# Reading a minibinder interface on a Lachnospiraceae metallophosphoesterase

A loop glycine, with no side chain to cover its backbone, is the most distinctive residue of this site on a metallophosphoesterase family protein from Lachnospiraceae. Around it, hydrophobic and charged side chains from loops, a helix and strands complete the surface.

Target sequence, possibly a single domain: MLFQCIADTHGQSVLLNDSADAVIILGDAGGRLYWDIKDLIMSNSRFNDKVFAILGNHDDESYIENYPWIRWMSYGEKTEICRYQVLILPYKDSPGELKNMPQVDIVFSHTPVMGLLDDSADPFHQGSREYLKYLCGKYPRMWVHGHMHISDSLRFESTLVKCVYQSETLEFL

Starting 65-residue minibinder: SPRLARMYAAFLQIVLETVFPEYAKKYLRMSEASLEEALRTSPEGRRIRRIVDQMMRRVEERERQ

The two are predicted to dock like this:
């Protein structure tokens, strides 16, 4: 499965990958992208119900009503995307406890895990301790996030942690 | 490096307090020598060290750049 993950474009365009199985928007993207996605869906109906998004820290909650062709996902939502179980973590000032959330294949979050592809010296870019606690207890196959404006990855125990900046197509087997 | 040592200690405290709270008071009150021994010889200590080492890998790479 190919997931085009998009993060932190801040109103800039990205090329949409029409070979992807799903598009995952990790926040702080902007309205231009959401209209480009409408055009993609109009020209290629297989993307109907295959474009998912979460809000970042610079996003307006009105995006949910303004761009209804996108499936906007809520904090702590567990759902299935292309046969993968996923946990969804939009931006939240004070992330709630995740210890009772089930194990999933993939976590999609806006902000990073504490100590993993974050900047612990910067309060706006330091990762979440609750995310670290969940990761170390539940071992998702992947944790994919944005926010840091870097494209990087690291293997952490059995989990691949990936930070997306602008656009990357990720393969899930 | 004194900076890397301080970052290691900070990550170790975070991991103990966040992931292993049942061991945090025991380990964080030890002398440095006793802590090194406990982390080296116990199963949870080896896991704690592995986690912190993985966090430190990116810090060390950034320092070289």
């Amino acid at each position: 499965m190919l997931f085009q993950c998009i993060a932190d474009t801040h109103g800039q365009s990205v090329l949409l990958n029409d070979s992807a199985d799903a598009v995952i928007i990790l926040g702080d993207a902007g309205g231009r992208l959401y209209w480009d996605i409408k055009d993609l869906i109009m020209s290629n109906s297989r993307f109907n119900d295959k474009v998912f998004a979460i809000l970042g820290n610079h996003d307006d909650e009105s995006y949910i009503e303004n761009y209804p062709w996108i499936r906007w996902m809520s904090y702590g939502e567990k759902t299935e995307i292309c046969r993968y179980q996923v946990l969804i973590l939009p931006y939240k000032d004070s992330p709630g406890e995740l210890k009772n959330m089930p194990q999933v294949d993939i976590v999609f979050s806006h902000t990073p895990v504490m100590g993993l592809l974050d900047d612990s010296a910067d309060p706006f870019h330091q990762g979440s301790r609750e995310y670290l606690k969940y990761l170390c207890g539940k071992y998702p196959r992947m944790w994919v996030h944005g926010h840091m404006h870097i494209s990087d990855s690291l293997r952490f125990e059995s989990t691949l942690v990936k930070c997306v900046y602008q656009s990357e197509t990720l393969e899930f087997l | 490096s004194p900076r890397l040592a301080r970052m290691y200690a900070a990550f170790l405290q975070i991991v103990l307090e966040t992931v292993f709270p049942e061991y945090a008071k025991k380990y964080l009150r030890m002398s440095e020598a006793s802590l090194e021994e406990a982390l080296r010889t116990s199963p949870e200590g080896r896991r704690i060290r592995r986690i912190v080492d993985q966090m430190m890998r990116r810090v060390e790479e950034r320092e070289r750049q």

Binder helix 1 lay against the target's M114, G115 and helical residues R129 to C136, while helix 4 reached the strand region from D152 to E157. All residues numbered above 100 here belong to the target, and all substitutions to the binder. The structures and binding changes were predicted by a model, and none was measured. Each variant was built on, and compared with, the best design so far, called the baseline.

## Variant 1: E17L/R47E

The bottom line on E17L/R47E was much poorer predicted binding. Binder E17 had formed a salt bridge with target R129, while R47 had paired with E157 and hydrogen-bonded to the C136 backbone. The model could not place the variant reliably. Removing one charge and reversing the other plausibly spoiled both pairings, but their shares could not be separated.

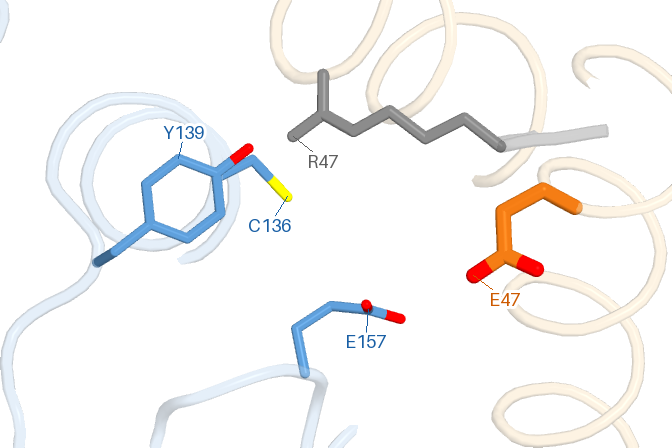
R47E near target C136, Y139 and E157, with the old side chain gray, the new one orange and target residues blue. Dashes in these pictures mark polar contacts in a single prediction; the discussion ignores those that don't recur across predictions.

## Variant 2: M55D

Following M55D, the complex showed severely impaired predicted binding. The helix 4 methionine had rested against target G115 and L132, and with aspartate no dependable arrangement emerged. A short, charged side chain probably could not replace that long, nonpolar one.

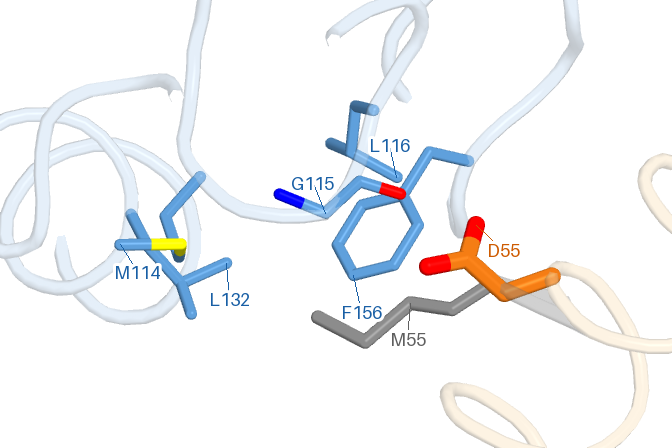
M55D, laid onto the earlier design's pose, with target M114, G115, L116, L132 and F156.

## Variant 3: Q54E

Versus the baseline, Q54E was predicted to be a far weaker binder. Glutamate kept the contact with target F156 but lost glutamine's hydrogen bond to the E157 backbone, and binder R58 lost its bond to the S153 backbone. The two side chains are nearly the same shape, so the likely causes were the missing amide donor and a new negative charge beside E157.

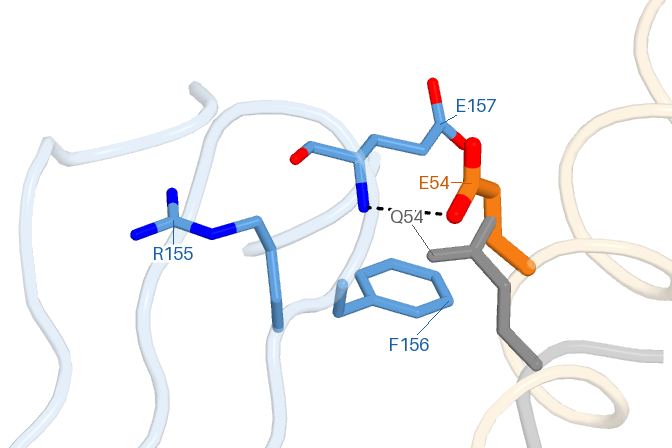
Q54E with target R155, F156 and E157.

## Variant 4: M55A

Computed for M55A was much weaker binding to the target. As with aspartate, the binder's placement became uncertain. Alanine brings no charge, which suggested that losing methionine's reach toward G115 and L132 was damaging in itself.

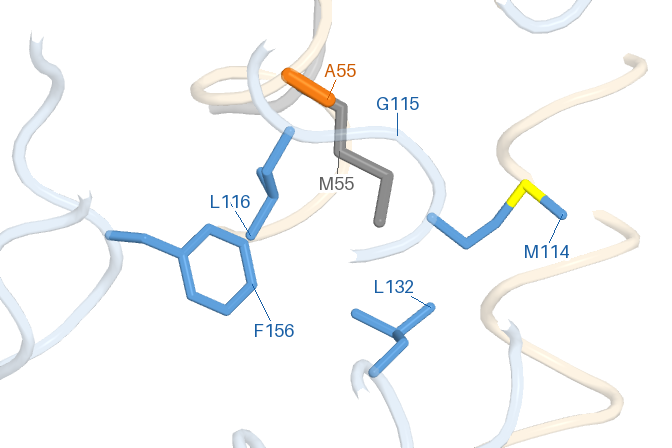
M55A, laid onto the earlier design's pose, with target M114, G115, L116, L132 and F156.

## Variant 5: E17K

For E17K, the prediction came down to poorer binding. The salt bridge from helix 1 to target R129 disappeared, and lysine found no lasting partner. An arginine on the target would be expected to prefer an acid opposite it.

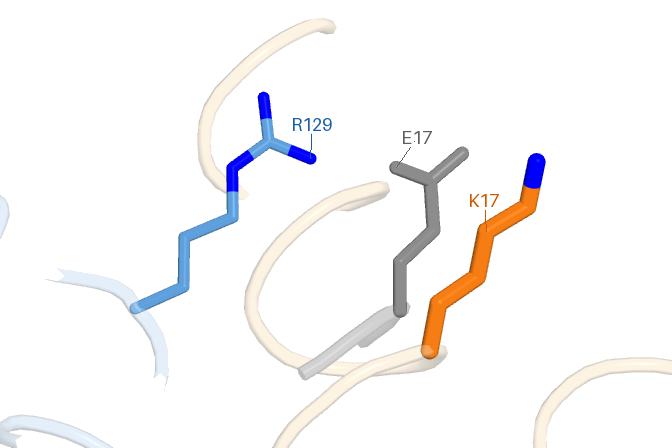
E17K with target R129.

## Variant 6: R50A

After R50A, the modelled complex showed impaired binding. This helix 4 arginine had formed a salt bridge with target E157, whereas alanine made no persistent contact. Both the length and the charge of arginine probably helped it engage that loop glutamate.

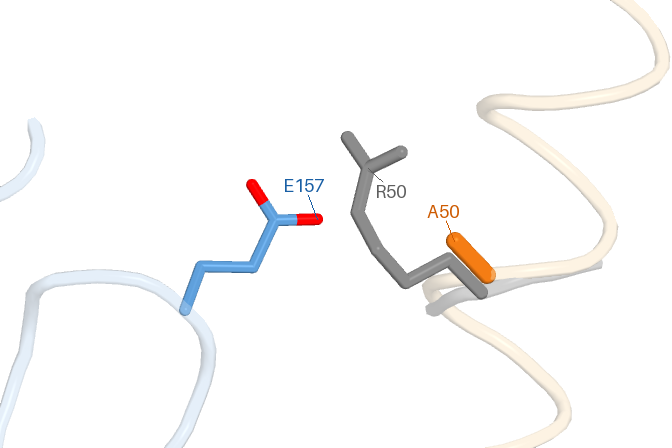
R50A with target E157.

## Variant 7: S34E

Against the baseline, S34E was predicted to be the stronger binder, and it was carried forward. Position 34 lay on helix 3, where neither serine nor glutamate consistently touched the target. Binder R58 gained a contact with target L154. Glutamate favors helices more than serine does and may have steadied the fold, but the contacts did not establish a cause.

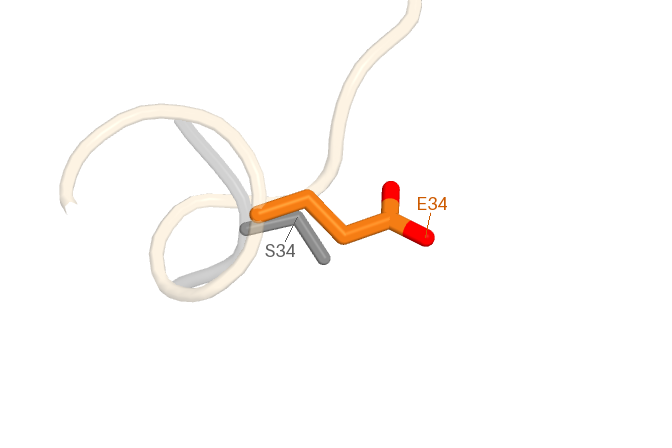
S34E, with no target residue close enough to be drawn.

## Variant 8: I14V

The calculation for I14V, on the S34E baseline, gave much weaker binding. Isoleucine on helix 1 had touched both M114 and R129 of the target; valine reached only R129, and the R58 contact with L154 also went. Valine is just one carbon smaller, but that carbon apparently bridged the gap to M114.

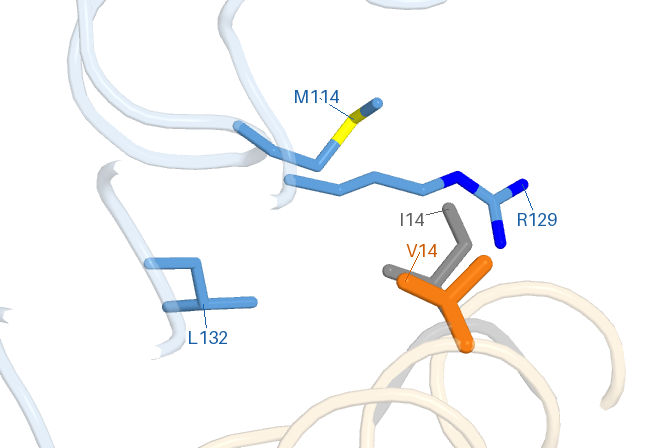
I14V with target M114, R129 and L132.

## Variant 9: R50H

The verdict on R50H was much poorer predicted binding. Histidine hydrogen-bonded to target E157 in place of the salt bridge. Binder R47 regained an E157 salt bridge that this baseline had lacked but released the C136 backbone, and R58 left L154. A shorter, mostly neutral ring seemed a poor replacement for arginine, and the disturbance nearby may explain why it cost more than alanine had.

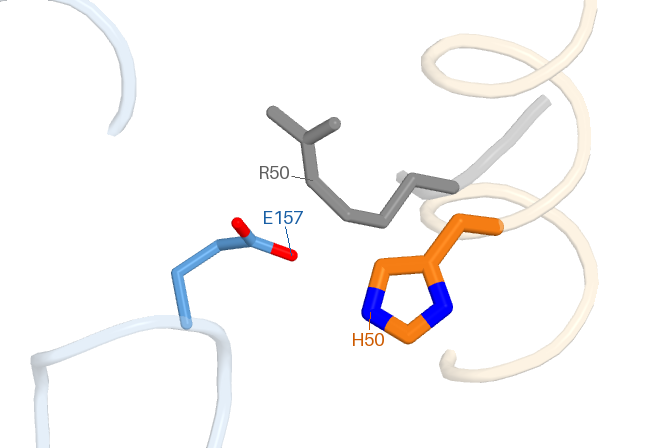
R50H with target E157.

## Variant 10: F11Y

With F11Y, the complex showed improved predicted binding, making F11Y/S34E the baseline. Tyrosine lay against target G115 as phenylalanine had, a natural fit between a flat ring and a glycine. The added hydroxyl may have suited the polar loop nearby, but it made no steady new bond, and binder M55 lost its L132 contact. The contacts left the gain unexplained.

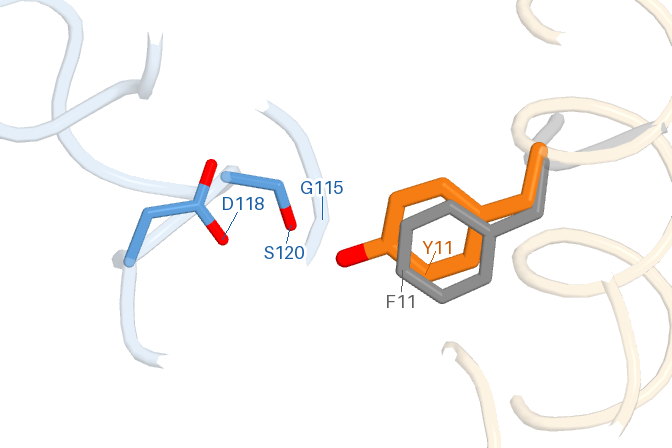
F11Y with target G115, D118 and S120.

## Variant 11: I14V

Compared with the F11Y/S34E baseline, I14V was predicted to be the weaker binder. Valine again kept target R129 and lost M114. The penalty was smaller than before, but the same loss on a second background strengthened the case for isoleucine's extra reach.

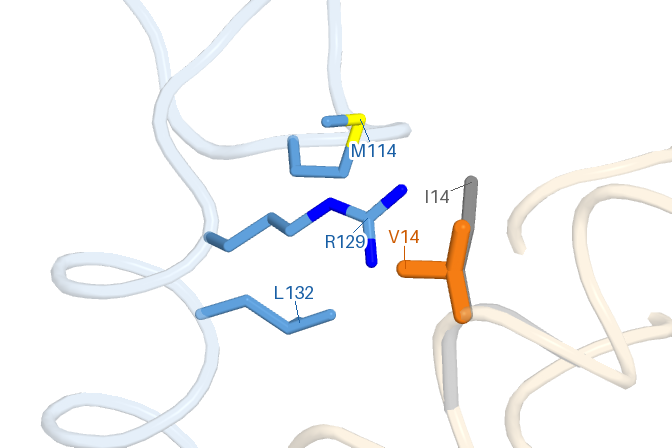
I14V with target M114, R129 and L132.

## Variant 12: I14V/L35Q

Computed binding for I14V/L35Q was much weaker. V14 once more fell short of target M114, although binder M55 recovered L132. Position 35, on helix 3, had no stable target contact with either side chain. Since I14V alone had cost less on this baseline, L35Q appeared to add to the penalty.

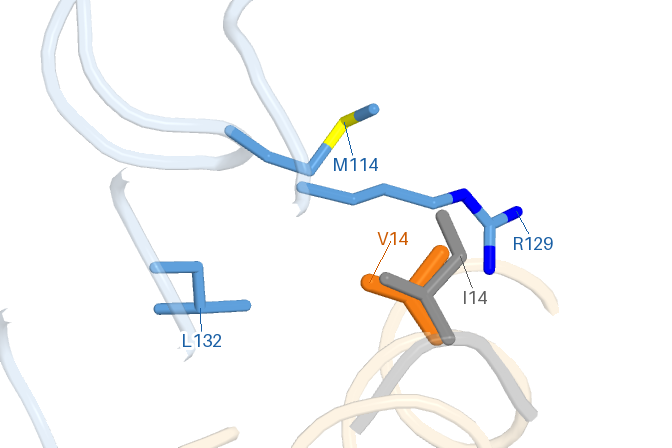
I14V with target M114, R129 and L132.

## Variant 13: E17S/R47Y

The upshot of E17S/R47Y was much poorer predicted binding. Serine reduced the salt bridge with target R129 to a hydrogen bond. In this baseline, R47 had hydrogen-bonded to both Y139 and the C136 backbone; tyrosine bonded to Y139 and leaned against it, but gave up C136. Binder M55 regained L132. Neutral replacements seemed inadequate, though either substitution could have dominated.

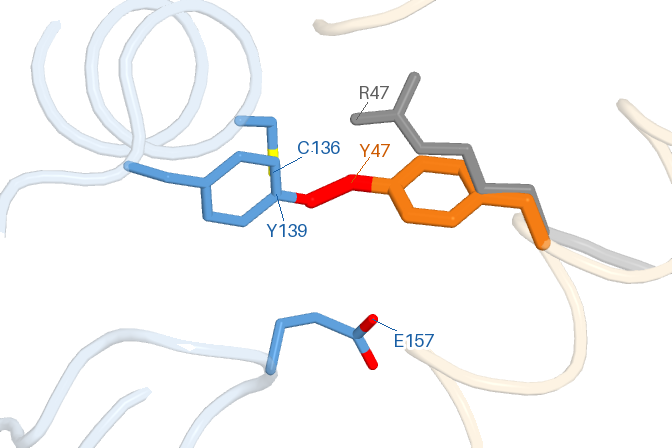
R47Y with target C136, Y139 and E157.

## Variant 14: L35Q

Following L35Q alone, the modelled complex showed impaired binding. Position 35 still stayed clear of the target. Binder Q54 lost a hydrogen bond to E157, even as Y11 gained packing and a hydrogen bond with S120 and M55 regained L132. Leucine may have supported the binder's own fold, in which case a polar replacement would act indirectly.

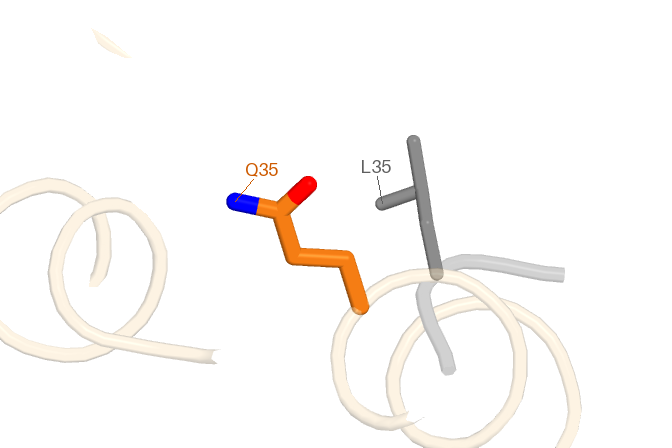
L35Q, with no target residue near enough to be drawn.

## Variant 15: A10F/Q13R

Relative to the baseline, A10F/Q13R was predicted to be the stronger binder, and both substitutions were kept. Neither helix 1 position had held a contact before. F10 now lay against target S120, while R13 remained without a partner. Binder Y11 also touched and hydrogen-bonded to S120, and T18 reached L132. Wider coverage of the loop was a plausible explanation, but neither substitution was tested alone.

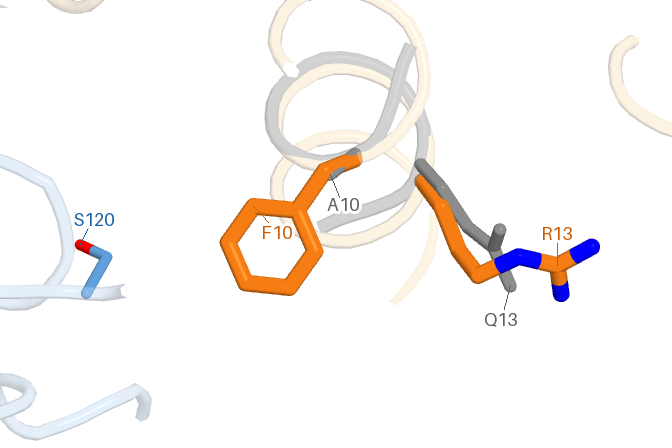
A10F/Q13R with target S120.

## Variant 16: Q54V/M55H

For Q54V/M55H, the model gave much weaker binding. Valine retained target F156 but lost all of glutamine's interactions with E157, including the backbone hydrogen bond. Histidine touched G115 and L116 and bonded to the G115 backbone, yet lacked the L132 contact that M55 made in this baseline. Binder R58 also let go of S153. These losses echoed the earlier single substitutions, so both changes may have contributed.

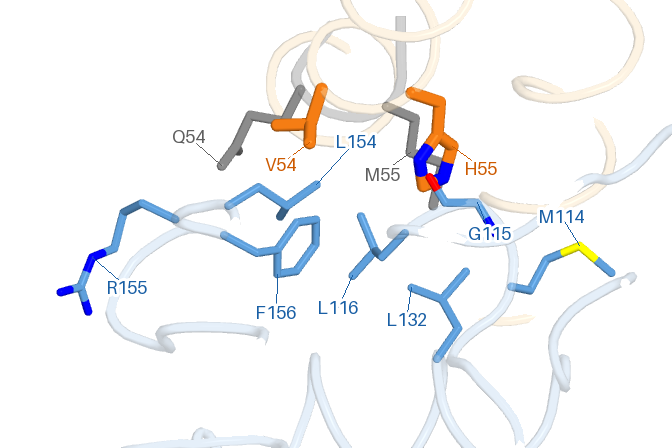
Q54V/M55H with target residues including G115, L116, L132 and F156.

## Variant 17: V19F

The net result of V19F was poorer predicted binding. Phenylalanine kept valine's contacts with target L132 and C136 and added K133, while binder F10 reached A121. However, Y11 lost its hydrogen bond to S120, and T18 lost L132. The larger ring may have nudged helix 1 out of its seat.

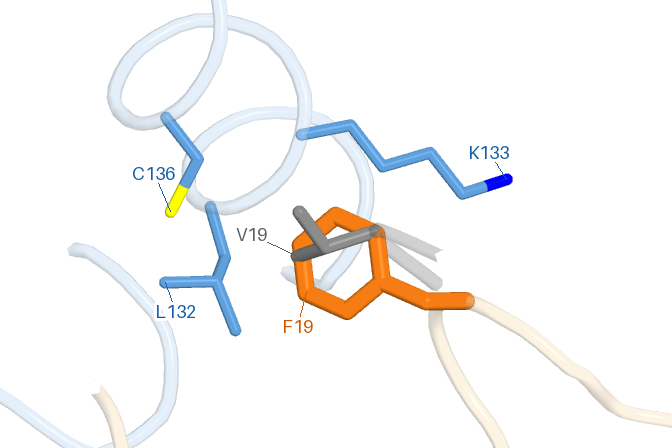
V19F with target L132, K133 and C136.

## The best design and what the target wants

The best design was A10F/F11Y/Q13R/S34E. It was predicted to bind far better than the starting design, with a confidently modelled interface.

Final sequence: SPRLARMYAFYLRIVLETVFPEYAKKYLRMSEAELEEALRTSPEGRRIRRIVDQMMRRVEERERQ

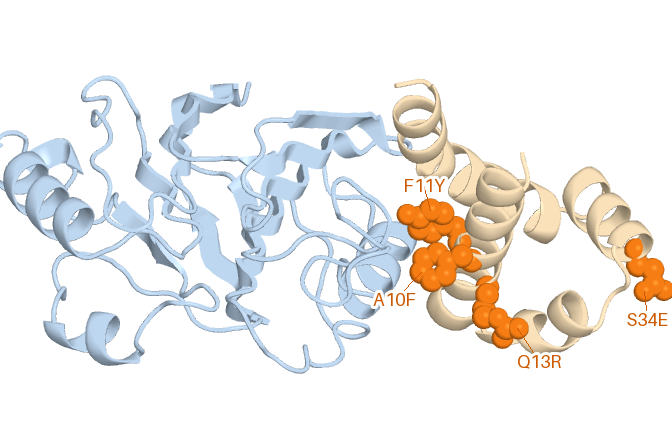
The whole final complex, with the target pale blue, the binder pale orange and side chains that differ from the start as orange spheres.

The predictions favored a closely fitted nonpolar center: binder I14 reaching target M114, M55 lying on G115 and L132, and a compact V19 against L132 and C136. Along the target loop they favored tyrosine at 11, beside G115 and S120, and F10 together with R13. Binder T18, I51 and R58 also contacted the target but were never varied.

Around that center, they favored an acid at 17 facing R129, arginine at 50 facing E157, and glutamine at 54 bonding to the E157 backbone. R47 held C136 and Y139, though it was only ever changed alongside E17. Away from the interface, glutamate at 34 and leucine at 35 were preferred.

The changes to avoid, by these predictions, were shortening 14 or 55, enlarging 19 to an aromatic ring, removing the charge pairings, and placing an acid at 54.